# Recognition of a SpoIIAA-like protein by a helical minibinder

The target is a SpoIIAA-like protein from Reichenbachiella.

Target sequence: MKTLFEAEDAIFQFDEDNTTFQFGWKGTVGLASMQKIMRMASEIANAHENVHWLVDRRALEGYDAECRIWIKNDFVNKEGKEMILKIDKIAVLESESPIATIASNVLAEAIKKVNPSIESKTFDYTQPASNWLAGIIVEEPVIEKKSKLRKLFGKK

Starting binder sequence: SLSDEEQFALFLEFLKKLGGDADLEALANGDPERLRKLREIRKGYNIIEESYDPDPGSEEDDAIYMNWLRFFFEKYRPVFLAVRAQ

Backbone model:
């Protein structure tokens, strides 16, 4: 796992062993960070046949409007198209903010219009998402929303 | 008792009532938590409206727009029902 970009609004990491781009969005994401990250991802994708995405939206509040415009109009069908066509799976760690989720779904639909074969799935935390991207099938215990591993093991 | 489809149709009409601050204050009826949620709903609806840019005649784009509104309805249904109950 290698961190390739880090700023106040975003982190981009590459897991070479699993060919997985890991995006961490935080607060309101600006155009400069978005362009830098997406261009780095596109360059790395050129050396690979397929890529997976892990998108962490848990701290996301939204995107500047120019991010949404750039992704939709200038990236997914143009300079980013070859990378978008190489995505096979997107795992999402969902935002608690419905506003951030709506804004993100707008961008996700723009991506899926370019590559309808993308398989996507939402998770609560990183490990199940990483397992699913790697094709590892793990039977998870049934866990209520208020319980984590501590509560699952009977510690309250 | 209203069906999900009837509630959704009423929710869409409710979104049209989210005008300026005075409209939200009236719907909140003195409840500050409700006012905060109504501001969230207005902000999210504005994002949906700004983002809706369909290809001409595309039924697929129209369906995507309605799916965004349904997701929004499912997240804010409790607030909508609380306002409606007043």
């Amino acid at each position: 796992m290698k961190t390739l970009f880090e700023a106040e609004d975003a982190i981009f990491q590459f897991d070479e062993d699993n060919t997985t781009f890991q995006f961490g969005w935080k607060g309101t994401v600006g155009l400069a960070s978005m362009q830098k990250i997406m261009r780095m991802a596109s360059e790395i994708a050129n050396a690979h046949e397929n890529v997976h995405w892990l998108v962490d939206r848990r701290a996301l509040e939204g995107y500047d409007a120019e991010c949404r415009i750039w992704i939709k109009n200038d990236f997914v069908n143009k300079e980013g198209k070859e990378m978008i066509l190489k995505i096979d799976k997107i795992a999402v760690l969902e935002s608690e903010s419905p506003i951030a989720t709506i804004a993100s779904n707008v961008l996700a639909e723009a991506i899926k219009k370019v590559n309808p074969s993308i398989e996507s799935k939402t998770f609560d935390y990183t490990q199940p998402a990483s397992n699913w991207l790697a094709g590892i099938i793990v039977e998870e215990p049934v866990i209520e929303k208020k319980s984590k591993l501590r509560k699952l093991f009977g510690k309250k | 008792s209203l069906s999900d489809e009837e509630q959704f149709a009423l929710f869409l009409e409710f979104l049209k009532k989210l005008g300026g601050d005075a409209d939200l204050e009236a719907l909140a009826n003195g409840d500050p938590e409700r006012l905060r949620k109504l501001r969230e709903i207005r902000k999210g609806y504005n994002i949906i409206e700004e983002s809706y840019d369909p290809d001409p005649g595309s039924e697929e784009d129209d369906a995507i727009y309605m799916n965004w509104l349904r997701f929004f309805f499912e997240k804010y249904r409790p607030v909508f029902l609380a306002v409606r109950a007043q």

All structures and outcomes described here are computed predictions rather than measurements.

## The face of binder helix 4 and its neighbours

The first variant, F72Q, replaces a phenylalanine in binder helix 4 that rests against target Ile99 and Ile102. Introducing it lowers the predicted affinity, so the starting design remains the baseline, the best design so far. The variant has no reliably modelled binding pose. A polar amide is probably a poor partner for two isoleucines, whose side chains offer no hydrogen bonds.

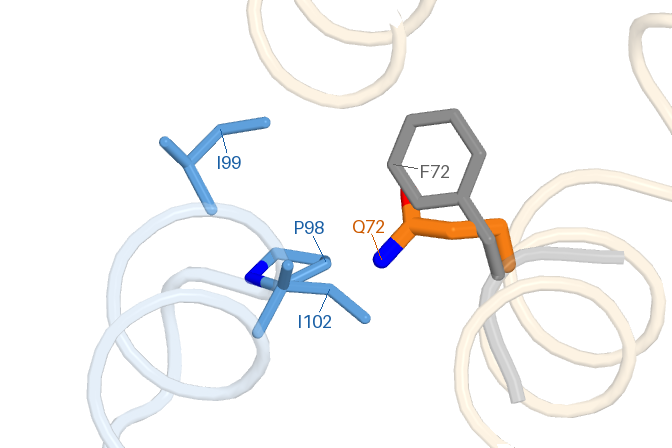
F72Q, laid onto the earlier pose near target Pro98, Ile99 and Ile102, with the old side chain gray, the new one orange and target residues blue. The close-ups each come from a single predicted structure, whose polar contacts are dashed; only those that persist from model to model count as bonds in the text.

One turn away, W68D replaces a tryptophan lying across target Val106 and Glu109. The computed verdict is a roughly equivalent binder, and the baseline stands. Asp68 only grazes target Ile102 and Asn105, which suggests that the large indole ring contributes less than its size would imply.

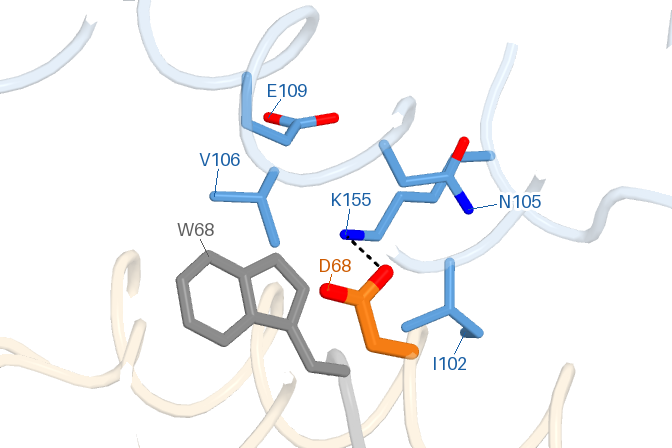
W68D beside target Ile102, Asn105, Val106 and Glu109.

E50L+K75L changes a helix 3 glutamate that forms a salt bridge with target Arg68 and a helix 4 lysine that touches target Pro98. Incorporating the pair is expected to reduce affinity, and it is dropped. No dependable pose emerges. Leucine cannot form the salt bridge, which is a plausible cause, but either substitution could be responsible.

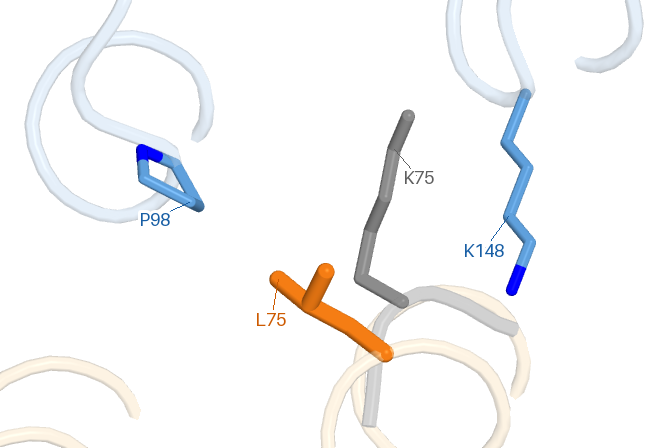
K75L near target Pro98 and Lys148.

In D53R+F71E, the binder gives up a loop aspartate that brushes target Lys72 and a helix 4 phenylalanine that covers target Thr101 and Ile102. The prediction places the variant below the baseline and leaves its pose uncertain. An arginine might be repelled by the target lysine, or a carboxylate might sit poorly against the isoleucine; the two effects cannot be separated.

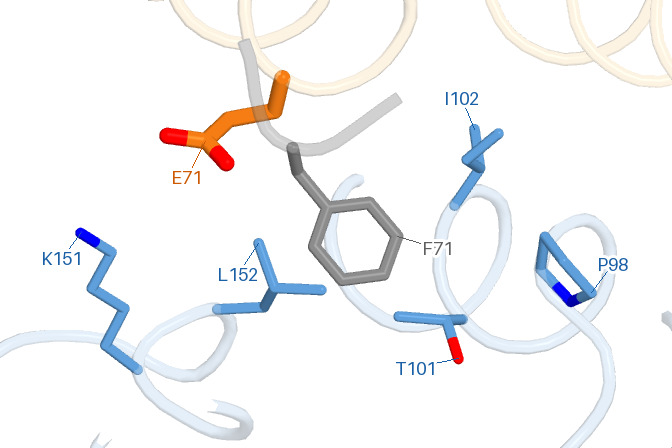
F71E near target Pro98, Thr101 and Ile102.

I64K+F71L alters the same phenylalanine together with a helix 4 isoleucine that leans on target Glu109. These substitutions decrease the modelled affinity, and neither is kept. Again the binder cannot be placed with confidence, so contacts offer no explanation. A lysine beside a glutamate and an exchange of one hydrophobic residue for another both look reasonable, but that is no guarantee of a fit.

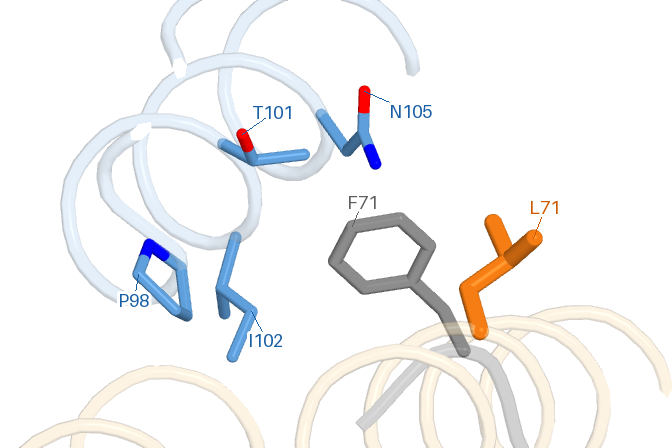
F71L near target Pro98, Thr101, Ile102 and Asn105.

## Around target Pro98 and Ile99

K43E reverses the charge of a helix 3 lysine that lies against target Ile99. The predicted verdict is an improved binder, which becomes the baseline. Glu43 still touches Ile99, while binder Tyr52 gains a hydrogen bond to target Glu109. Binder Ile64 leaves Glu109, and binder Trp68 shifts from target Val106 and Glu109 to Ile102. A negative charge may suit a site bearing several basic residues, although Glu43 makes no salt bridge itself.

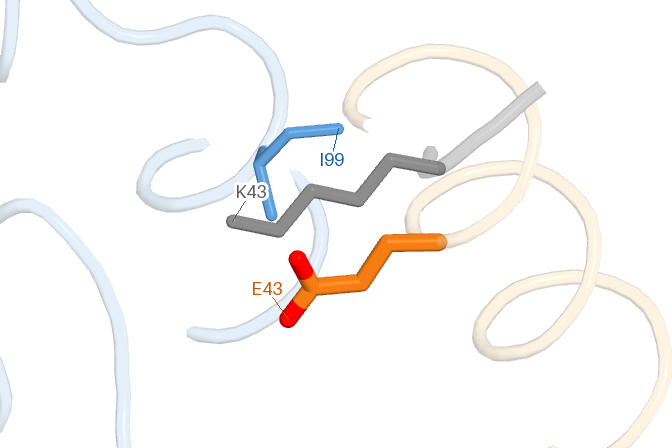
K43E beside target Ile99.

K75A shortens the binder lysine that meets target Pro98. This is expected to boost affinity greatly, and it is carried forward. Ala75 keeps the proline contact, binder Ile64 returns to target Glu109, and binder Trp68 returns to Val106 and Glu109 while leaving Asn105. The Tyr52 hydrogen bond disappears, as does the contact of binder Phe72 with target Ile102. A methyl group probably lets the helix settle against the proline without having to accommodate a long, charged chain.

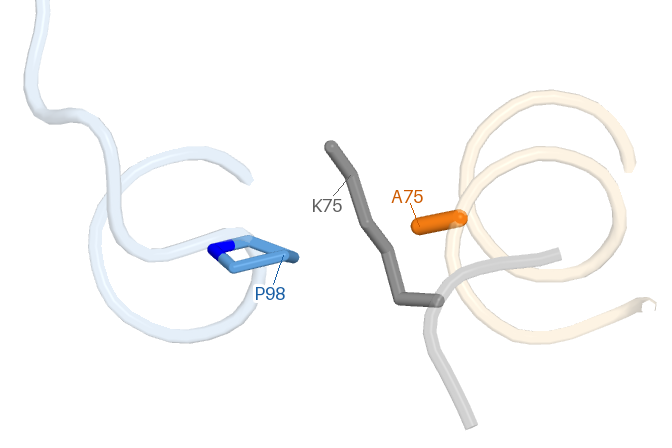
K75A beside target Pro98.

## Binder helix 3 and the adjoining loop

S51A+Y52R changes a helix 3 serine in contact with target Val106 and the next residue, a loop tyrosine that now has no steady partner. The calculation ranks the pair above the baseline, and both substitutions are adopted. Ala51 stays on Val106, and Arg52 makes no lasting contact with the target. Alanine favors helices and is a natural neighbour for valine, which may explain the gain, but the contacts are unchanged and neither substitution is tested alone.

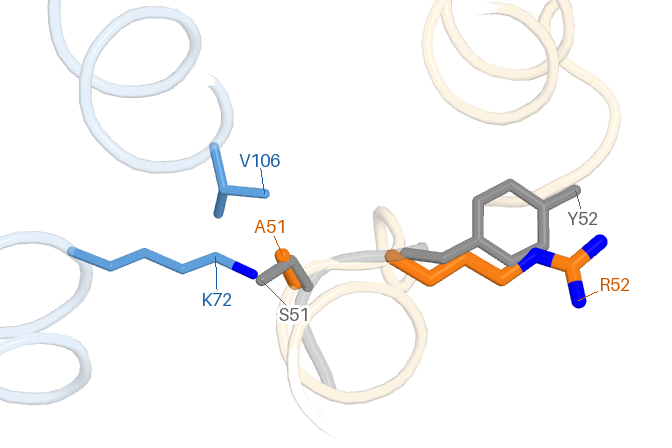
S51A+Y52R near target Lys72 and Val106.

A51W+I64R enlarges the alanine on target Val106 and puts a positive charge in place of the isoleucine on target Glu109. Introducing both decreases the predicted affinity, so the baseline holds. Trp51 reaches target Arg68, Lys72, Val106, Leu107 and Ala110, while Arg64 touches Glu109 without forming a salt bridge. More contacts need not mean a better fit: the indole may crowd the interface, or arginine may suit position 64 poorly.

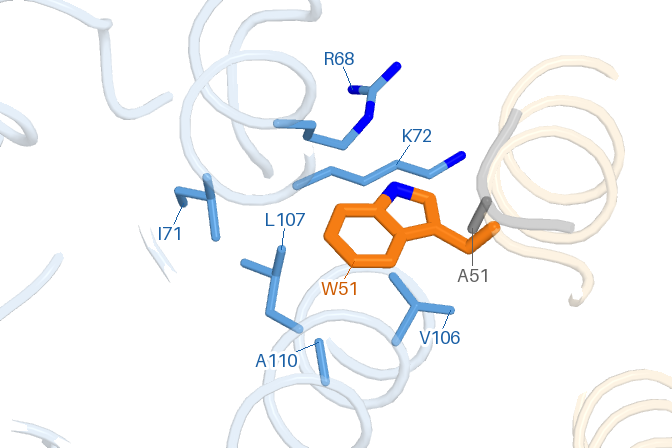
A51W among target Arg68, Lys72, Val106, Leu107 and Ala110.

E40V+F71V replaces a helix 3 glutamate resting on target Ile99 and the phenylalanine that now spans target Pro98, Thr101 and Ile102. The computed verdict is a severely impaired binder, which is discarded. No trustworthy pose is available to explain it. Valine is short, branched at its beta carbon and a modest helix former, so two of them may cost both reach and helical stability.

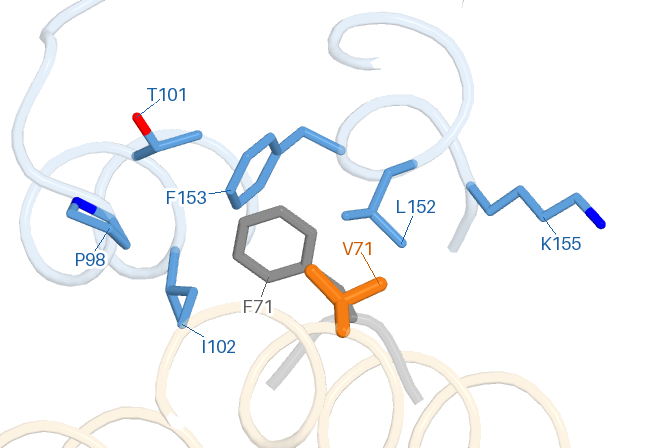
F71V near target Pro98, Thr101 and Ile102.

## Around target Glu109 and Lys113

D61E lengthens a helix 4 aspartate that pairs with target Lys113. It is predicted to make little difference to affinity, and Asp61 stays. Glu61 preserves the salt bridge, and binder Phe71 picks up a contact with target Phe153. The flexible lysine can presumably meet a carboxylate at either distance.

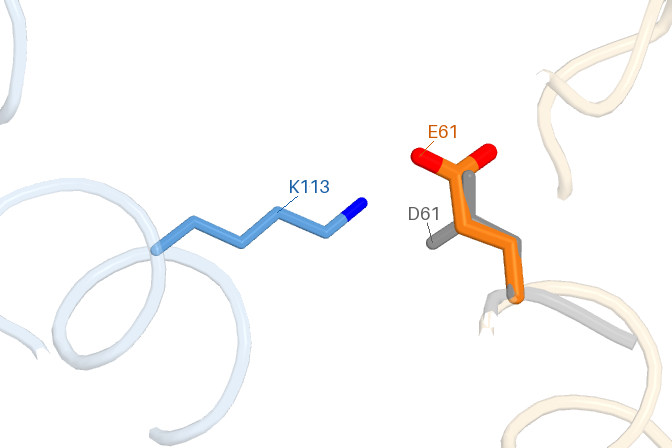
D61E beside target Lys113.

I64Y puts an aromatic ring in place of the binder isoleucine against target Glu109. The prediction ranks it far below the baseline, and Ile64 is retained. Tyr64 still touches Glu109 and, along with binder Asn67 and Trp68, contacts Phe153 near the target's C terminus. Meanwhile Trp68 trades target Val106 and Glu109 for Asn105, and binder Asp61 loses its salt bridge to Lys113. The bulkier residue appears to rearrange this end of the interface, with new contacts that fail to repay the lost ones.

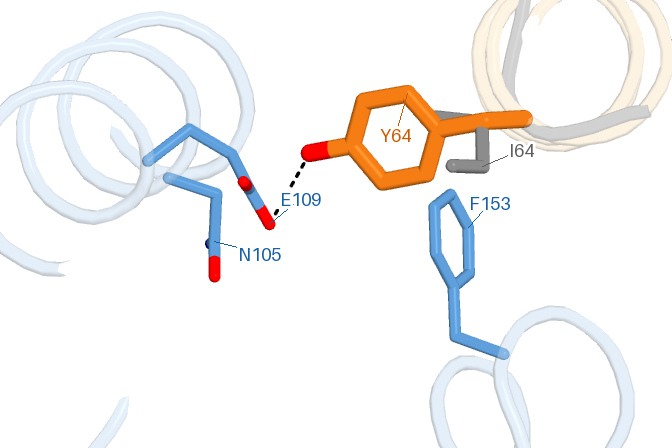
I64Y near target Asn105, Glu109 and Phe153, with the old binder laid onto the new pose.

## Along the target helix from Pro98 to Lys113

A75F enlarges the binder alanine that sits on target Pro98. Introducing the ring lowers the computed affinity, and the alanine is kept. Phe75 still meets the proline, but binder Tyr76 loses its contact with target Ile99 while binder Glu43 regains one. Taken with K75A, this suggests that small size matters here and that being nonpolar is not enough.

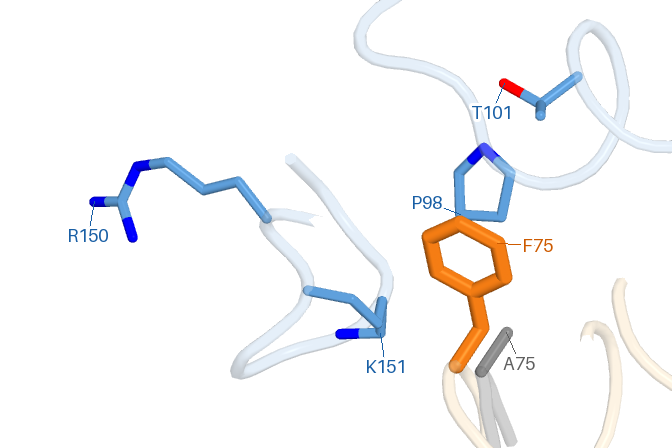
A75F near target Pro98, Thr101, Arg150 and Lys151.

N46E+F72L changes a helix 3 asparagine with no stable target contact and a phenylalanine that by now only skims target Ile99. The modelled verdict is an improved binder, and it becomes the baseline. Leu72 nestles against target Ile102, binder Glu43 again contacts Ile99, and Glu46 finds no steady partner. Leucine may fit this spot better while keeping the hydrophobic character that glutamine lacks, though the added negative charge could also help from a distance.

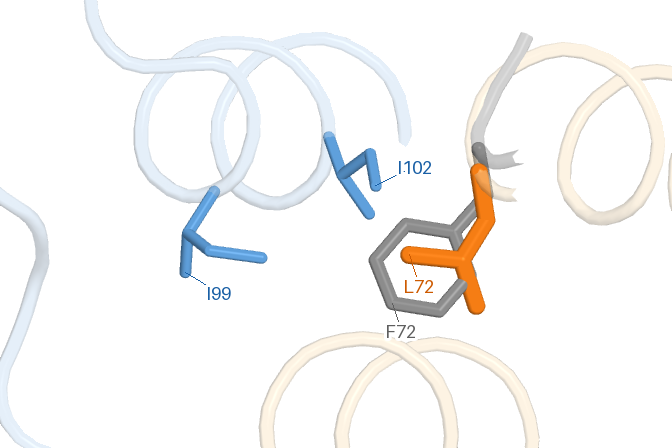
F72L beside target Ile99 and Ile102.

W68H+F71E replaces the binder tryptophan on target Val106 and Glu109 and the phenylalanine on target Pro98, Thr101 and Ile102. Incorporating both is expected to leave affinity about the same, and the baseline is unchanged. His68 lies against target Asn105 and Val106, Glu71 forms a hydrogen bond to Asn105, and binder Glu50 gains a contact with target Ile69. Polar interactions may offset the lost packing. Glutamate is thus tolerated at position 71 in this setting, which cautions against blaming it alone for the D53R+F71E result.

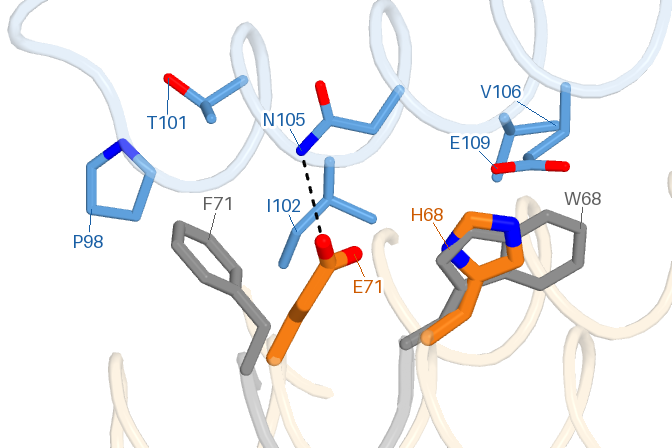
W68H+F71E near target Pro98, Thr101, Ile102, Asn105, Val106 and Glu109.

D61E is tried again on the current baseline, where binder Asp61 still pairs with target Lys113. The calculation places it about level, and it is not adopted. Glu61 keeps the salt bridge as before, supporting the inference that the length of this acidic side chain matters little.

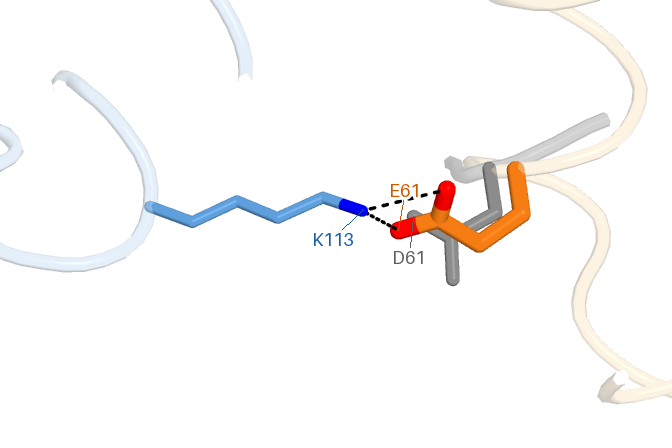
D61E with target Lys113.

F71M exchanges the binder ring covering target Pro98, Thr101 and Ile102 for a flexible thioether chain. Introducing it leaves the predicted affinity essentially unchanged, so Phe71 remains. Met71 touches only Ile102, suggesting that the ring's broader coverage is dispensable in this background.

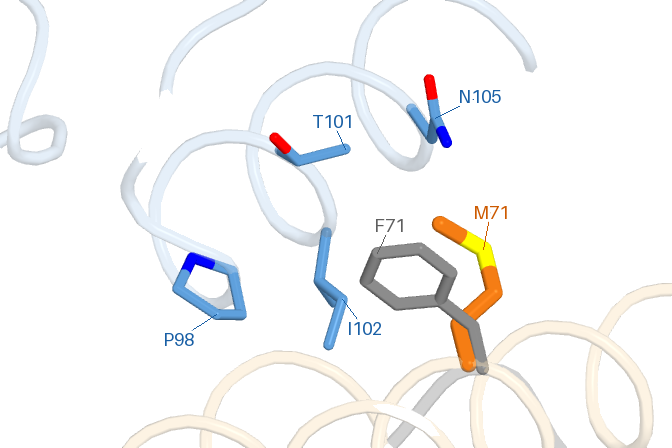
F71M near target Pro98, Thr101, Ile102 and Asn105.

## The interface as a whole

The best design carries K43E+N46E+S51A+Y52R+F72L+K75A. It is predicted to be a far better binder than the start, and its interface is modelled with confidence.

Final binder sequence: SLSDEEQFALFLEFLKKLGGDADLEALANGDPERLRKLREIREGYEIIEEARDPDPGSEEDDAIYMNWLRFLFEAYRPVFLAVRAQ

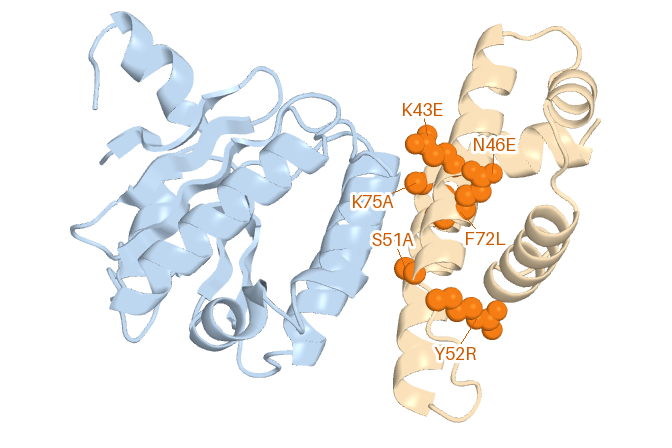
The whole final complex, with the target pale blue, the binder pale orange and side chains that differ from the start as orange spheres.

The predictions favor a close nonpolar fit of binder helices 3 and 4 against target Pro98, Ile99, Ile102, Ala103 and Val106. The clearest preference is for a small residue at binder position 75, where alanine outranks both lysine and phenylalanine. Position 72 does best with a hydrophobic side chain and position 51 with a small one, although Leu72 and Ala51 each arrive with a second substitution. Binder Ile47, Ile48 and Tyr76 complete this surface but are never varied.

Around it, the predictions favor acidic binder residues. Glutamate outranks lysine at position 43, and Glu40 joins it against target Ile99. Binder Glu50 pairs with target Arg68, and binder Asp53 and Asp61 with target Lys113, with glutamate serving about equally at 61. Positions 68 and 71 carry large rings yet accept some smaller or polar replacements, depending on the rest of the design.

The substitutions to avoid, by these predictions, are glutamine at binder position 72, a bulky side chain at 75 and especially tyrosine at 64, where every variant that replaces isoleucine ranks lower. Tryptophan at 51, valine or leucine at 71, and loss of the acids at 40, 50 or 53 are also suspect, though each is seen only as one of a pair.